A binder for this phosphopantetheine-binding protein from Actinomycetes faced a chemically mixed surface. Methionine, leucine and phenylalanine side chains offered nonpolar contact, but they lay among serines, backbone groups and charges of both signs. Covering such groups strips them of water, a cost that is repaid only if they find suitable new partners.

The target sequence was: MLSTADIKERVVEQLMETLEDVGVVVPGIDGSDELNALGLSSMLYARLVLKLEAEFGVEVFSGAEQPPNVRTVDDVVDAFARAIA

The starting design, a helical minibinder of 94 residues, was: NDKIISTRELIEAIREKLKELIEQPFNEESEIIADVLFKLMIPLSSKENVSVDEVEKLYKKIIKEAGVKDPELKELLSKIVRFIIEEALKEQSN

Folding the sequences together gives this model.
């Protein structure tokens, strides 16, 4: 069973990789960071969430679990923690 | 004749299209398509059913607010939304 801290570590790793794929390098990411301030477009958000869904074996991607309702990195972590539990 | 569609089936069809989209080369066009599809899902998630007419009105409102001006992109988006509607109708009639 994955802890919330474990889930957050994986979310942050995938987010950094997703941003790097489009040439965005951030020095660090913390849970309170806003996704749009990090440069996460709708396409990048879809890629992030769908990759995380595949990794964790859950479905999170639904109407309410997306921007603007999902605003911060911690919001993504919380959405996956709920789906995994 | 204004058919009624399960919003769950619409959201699933949108989700499948987004999965398809992220497998394509990343470009500005796909960004706008993804943005429109996300914006479409939000109001759908609060309802159990919608009519085809309601979905089309919602789509038109979204592309207007998103500032999509390119007629070729508008036509492509229109085709994608119609495909999503058709897929949802097909799935709920099975």
């Amino acid at each position: 069973m994955l802890s919330t801290a474990d889930i957050k570590e994986r979310v942050v790793e995938q987010l950094m990789e997703t941003l790097e794929d489009v040439g965005v390098v951030v020095p660090g990411i913390d849970g309170s960071d806003e996704l749009n301030a990090l440069g996460l477009s709708s396409m990048l958000y879809a890629r992030l969430v769908l990759k995380l869904e595949a990794e964790f074996g859950v479905e999170v991607f639904s109407g309410a679990e997306q921007p603007p309702n999902v605003r911060t990195v911690d919001d993504v972590v919380d959405a996956f923690a709920r789906a995994i539990a | 004749n204004d058919k009624i569609i399960s919003t769950r089936e619409l959201i699933e069809a949108i989700r499948e299209k987004l999965k398809e989209l992220i497998e394509q080369p990343f470009n500005e066009e796909s960004e706008i398509i993804a943005d429109v599809l996300f914006k479409l899902m939000i109001p759908l998630s609060s309802k159990e059913n919608v009519s085809v007419d309601e979905v089309e009105k919602l789509y038109k409102k979204i592309i207007k607010e998103a500032g999509v001006k390119d007629p070729e992109l508008k036509e492509l988006l229109s085709k994608i939304v119609r495909f999503i509607i058709e897929e949802a109708l097909k799935e709920q009639s099975n």

Each trial altered the running best, which was at first the starting design. All structures and effects on binding were computed, so they are plausible estimates rather than measurements.

The first trial made the changes L18V/L21I/E31H, and the variant was expected to fall short of the starting design in binding the target. Binder E31 had hydrogen-bonded to target S41 and the M43 backbone, binder L21 had rested on M43, and binder L18 had grazed target L50 and F61. The variant could not be placed reliably. Histidine may have missed the hydrogen bonds, but the changes could not be judged separately.

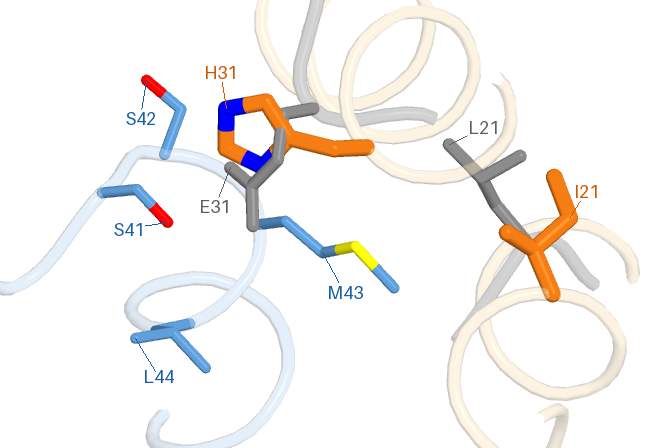
E31H and L21I beside target S41, S42, M43 and L44, with old side chains gray, new ones orange and target residues blue. These views use one predicted model apiece and draw its polar contacts as dashes; only those that persist from model to model count as bonds in the text.

Relative to the running best, L18Y/A34N/S45Y was predicted to bind more weakly. Binder A34 had lain against target S42 and M43, while binder L18 and S45 had made only glancing contact, the latter with target G63 and A64. Every replacement was larger, so crowding was plausible, although no dependable structure emerged to show it.

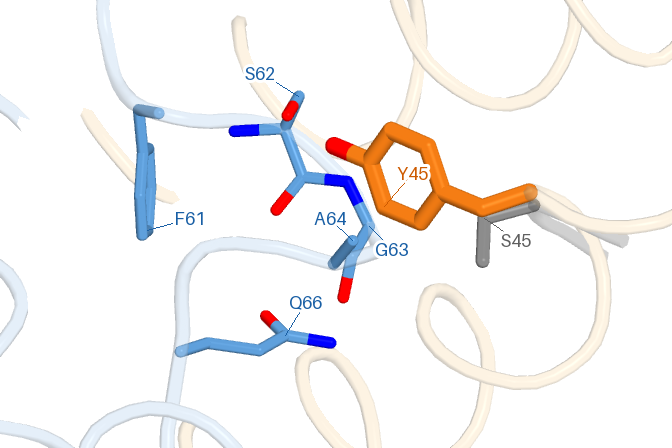
S45Y, superimposed on the earlier design's pose, near target G63, A64 and Q66.

For R15S/Q24W/F38N, weaker binding was computed. Binder R15 had formed salt bridges with target E53 and E59, and binder F38 had nestled against target S42, Y45, A46 and F61. Binder Q24 had no lasting partner. Serine cannot form salt bridges, which suggested one cause, but the complex was too uncertain to confirm it.

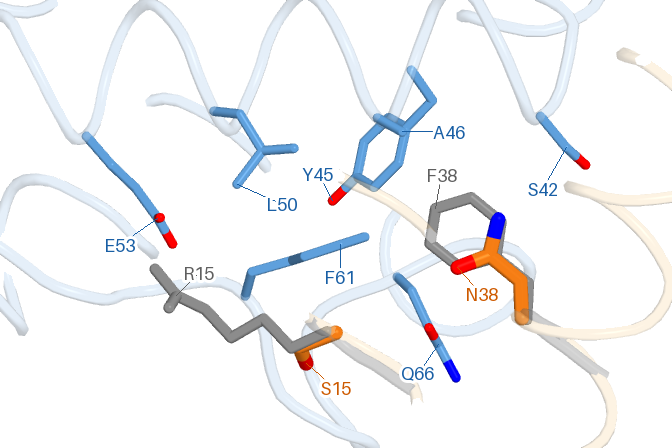
R15S and F38N, overlaid on the earlier design's pose, with target S42, Y45, E53 and F61.

As modelled, K19F left the binder holding the target less tightly. Binder K19, in the first helix, had leaned on target L50, and the variant had no clear placement. Lysine can offer leucine a flexible hydrocarbon stem while keeping its charge in water, and a rigid ring may have fitted less well.

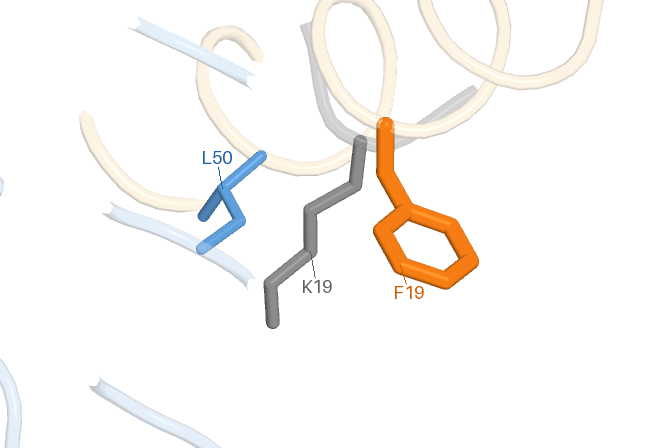
K19F next to target L50.

Given E12Q/S30N, the variant was expected to surpass the running best in binding, and it took that place. Binder E12 had held a negative charge close to target E59, whereas neutral Q12 touched it lightly. Binder position 30 stayed against target M43. Elsewhere, binder E31 gained a hydrogen bond to the target S42 backbone, and binder L21 left M43. Relief of repulsion was a reasonable explanation, though neither change was tested alone.

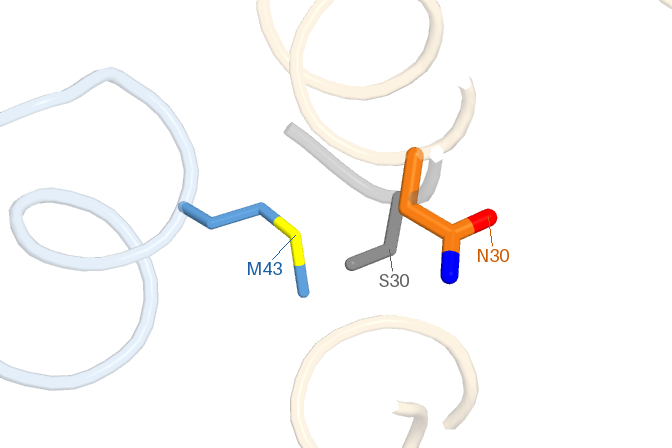
S30N beside target M43.

Relative to this new running best, E31G was predicted to bind less well. Glutamate, in the binder's second helix, had hydrogen-bonded to target S41 and the backbone of S42 and M43. Glycine merely brushed M43, and binder A34 lost contact with S42, although binder D35 gained some. The missing hydrogen bonds likely mattered, and glycine may also have loosened the helix.

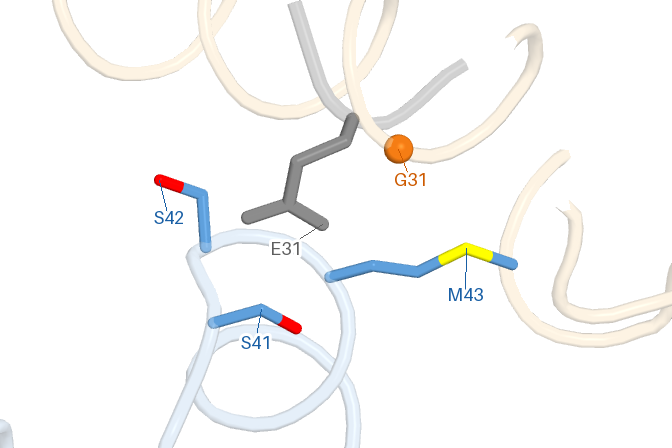
E31G with target S41, S42 and M43.

For D35A/F38N, much weaker binding was computed. Binder D35 had hydrogen-bonded to target S42, which the ring of binder F38 had also covered, along with target Y45, A46 and F61. No trustworthy arrangement was found for the variant. Altering both partners of S42 together may have been too disruptive.

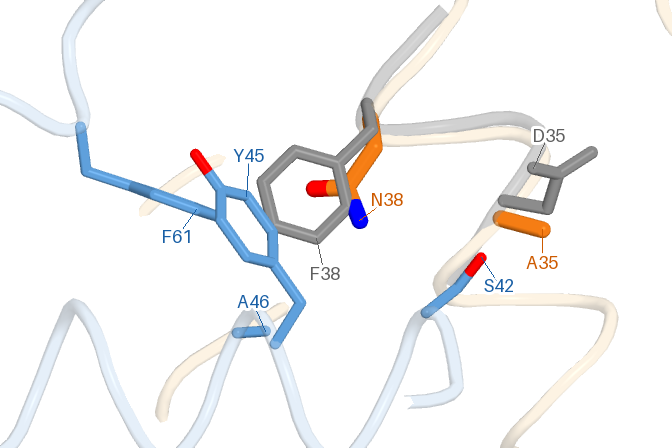
F38N and D35A among target S42, Y45, A46 and F61.

As modelled, F26R left the binder holding the target about as tightly, and the change was not kept. From the loop between the binder's first two helices, F26 had touched target V22, M43, L44 and R47. Arginine retained all but R47, while binder D35 lost its hydrogen bond to target S42. Its long stem and flat guanidinium group apparently stood in for much of the ring.

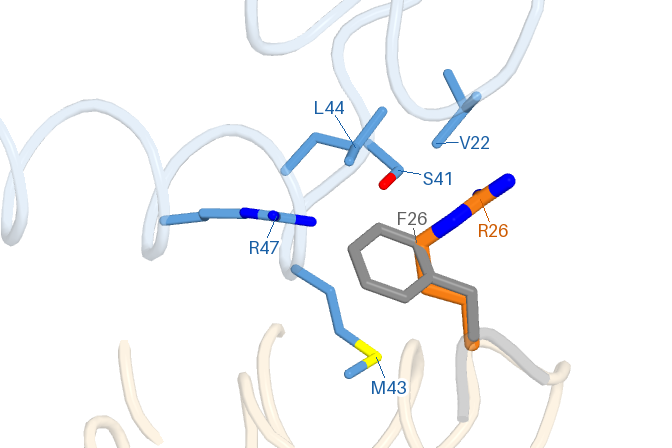
F26R near target V22, M43, L44 and R47.

Given L18R/I22L, the variant was expected to fall far short of the running best in binding. Binder I22 had fitted against target A46, R47 and L50, with its backbone hydrogen-bonded to R47, and binder L18 had skimmed A46 and L50. A charge beside this nonpolar patch or a shifted side-chain branch could have been responsible, but there was no reliable pose to distinguish them.

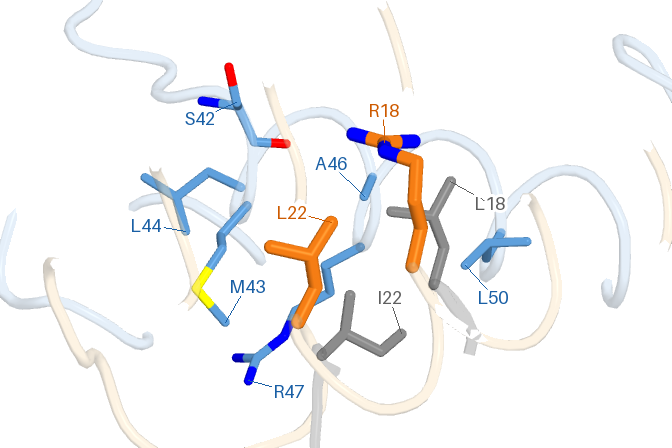
I22L and L18R, superimposed on the earlier design's pose, with target A46, R47 and L50.

Relative to the running best, N27T/F38N/K47Y was predicted to bind better, and all three changes were carried forward. Binder N38 exchanged the ring's broad packing for a hydrogen bond to the target S42 backbone and another from its own backbone to target Q66, while still touching target F61. Binder R15 now hydrogen-bonded to the F61 backbone instead of packing against that residue. Binder L18 reached F61 and binder M41 reached target S62, but binder E31 lost its bond to the S42 backbone.

Binder loop positions 27 and 47 made no persistent contact before or after. Since F38N had also appeared in two variants that fared worse, its value may have depended on the accompanying changes, and it could not be credited alone.

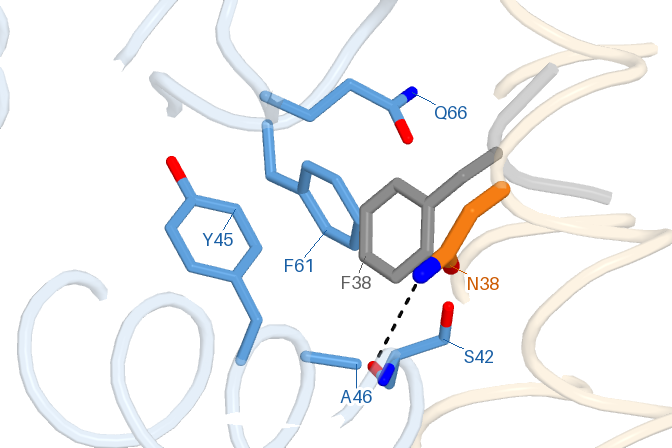
F38N with target S42, Y45, A46, F61 and Q66.

For E31N, much tighter binding was computed, and the variant became the running best. Asparagine kept the hydrogen bonds to target S41 and the M43 backbone, stayed against M43, and restored the bond to the S42 backbone, while binder L18 drew away from target F61. Glutamate had earlier made the same hydrogen bonds, so they alone hardly explained the gain. A shorter, neutral amide presumably satisfied these groups without the cost of burying a charge.

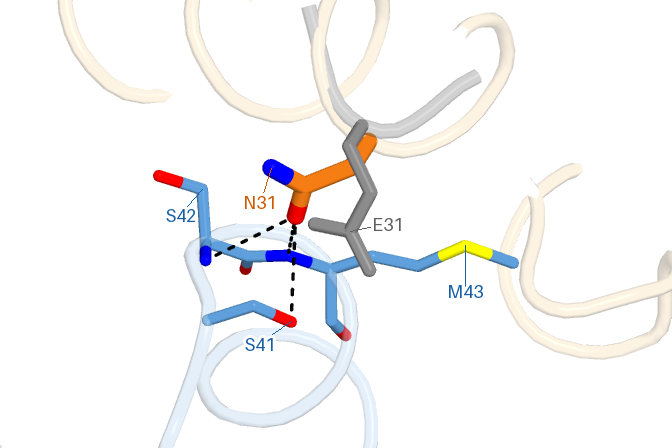
E31N beside target S41, S42 and M43.

As modelled, F26P/N31E left the binder holding the target far less tightly. Proline gave up the ring's packing and only grazed target M43. Binder R15 lost its hydrogen bond to target F61, and binder I22 and D35 lost packing against target L50 and S42, respectively. Binder E31 had the same partners as N31, but it reversed a large predicted gain, so proline's share was unknown.

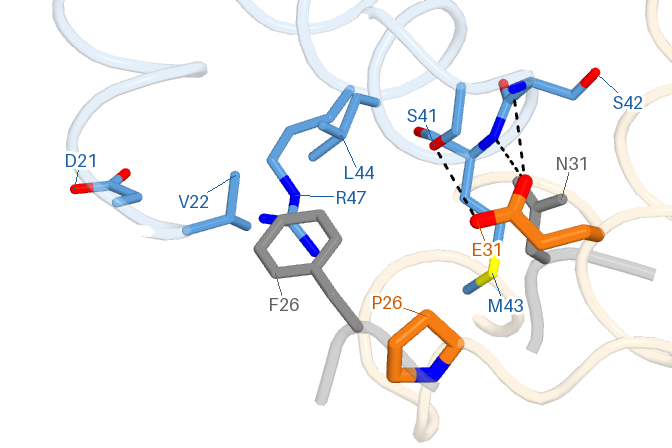
N31E and F26P with target V22, S41, S42, M43, L44 and R47.

Given A34L, the variant was expected to bind far more weakly than the running best. The methyl group of binder A34 had sat against target M43, between the hydrogen-bonding N31 and N38 on one face of the binder's second helix. Leucine yielded no credible complex, most likely because its bulk held that helix away from the target.

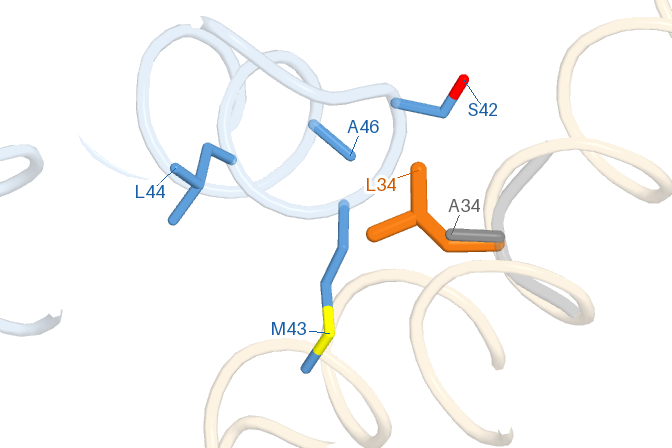
A34L, overlaid on the earlier design's pose, near target S42, M43, L44 and A46.

Relative to the running best, Q24K was predicted to bind about the same, and it was not retained. Either side chain at this binder loop position only brushed target M43, so the added charge presumably remained in water.

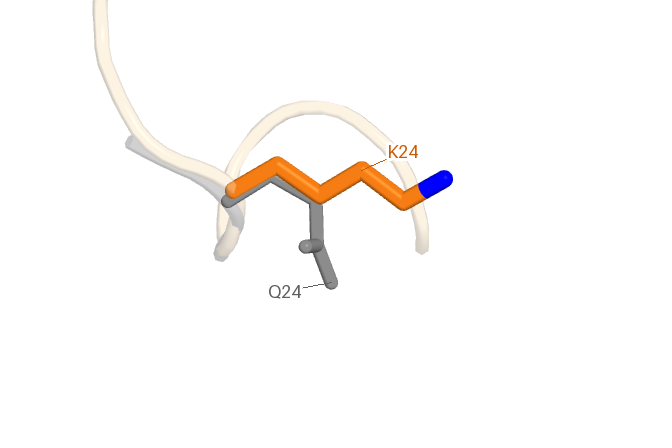
Q24K, with no target residue near enough to be drawn.

For F26M/S93N, far weaker binding was computed. Binder M26 touched target V22, M43, L44 and R47, just as the ring had, and position 93, in the binder's fourth helix, stayed out of steady contact. Binder N38 lost its backbone hydrogen bond to target Q66, while binder L18 regained target F61. These contacts did not explain so large a drop. The tolerance of arginine hinted that position 26 preferred a flat group, but an effect of S93N could not be excluded.

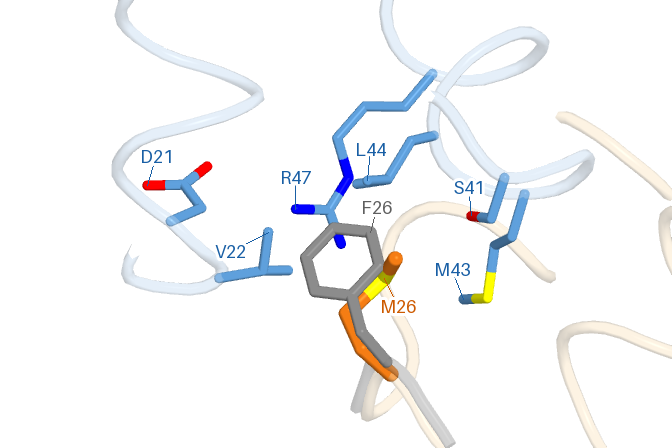
F26M among target V22, M43, L44 and R47.

As modelled, R15M/E23M/N30Q left the binder holding the target much less tightly. Binder R15 had formed salt bridges with target E53 and E59, binder E23 had paired with target R47, and binder N30 had rested on target M43. The variant's position was uncertain, but methionine can sustain none of those salt bridges, making lost charge pairing a likely contributor.

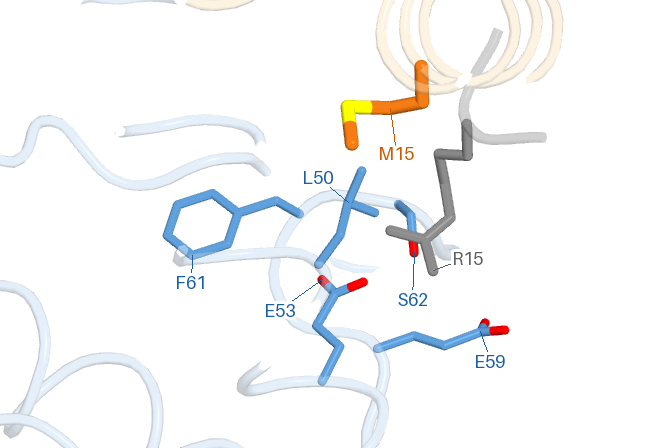
R15M near target E53, E59 and F61.

The best design overall came from the E31N trial. It carried E12Q/N27T/S30N/E31N/F38N/K47Y and was predicted to bind far better than the start, through a confidently modelled interface.

Its sequence was: NDKIISTRELIQAIREKLKELIEQPFTEENNIIADVLNKLMIPLSSYENVSVDEVEKLYKKIIKEAGVKDPELKELLSKIVRFIIEEALKEQSN

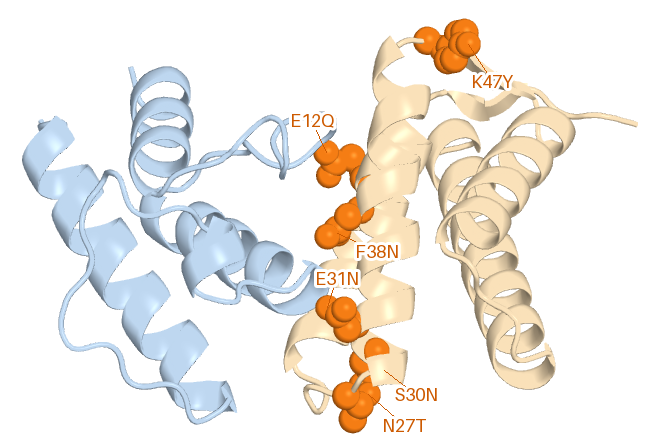
The whole final complex, with the target pale blue, the binder pale orange and side chains that differ from the start as orange spheres.

The predictions favored a binder whose second helix met target S41, S42 and M43 with compact side chains. The clearest preferences were for a neutral hydrogen-bonding asparagine at binder position 31, over glutamate, and for alanine rather than bulky leucine at 34. Binder D35 and N38 extended the hydrogen bonding. Around this polar center, binder F26 covered target V22, M43, L44 and R47, with arginine a tolerated substitute. Binder I22 and flexible K19 met target L50, and binder M41 met target F61 and S62.

On evidence from combined changes, the predictions also favored complementary charges: binder R15 opposite target E53 and E59, binder E23 opposite target R47, and neutral Q12 in place of an acid beside target E59. They argued against glycine at binder position 31, an aromatic ring at 19 and, less certainly, proline or methionine at 26 or a charge at 18. Added nonpolar bulk was no assurance of tighter predicted binding, even beside the target's own nonpolar residues.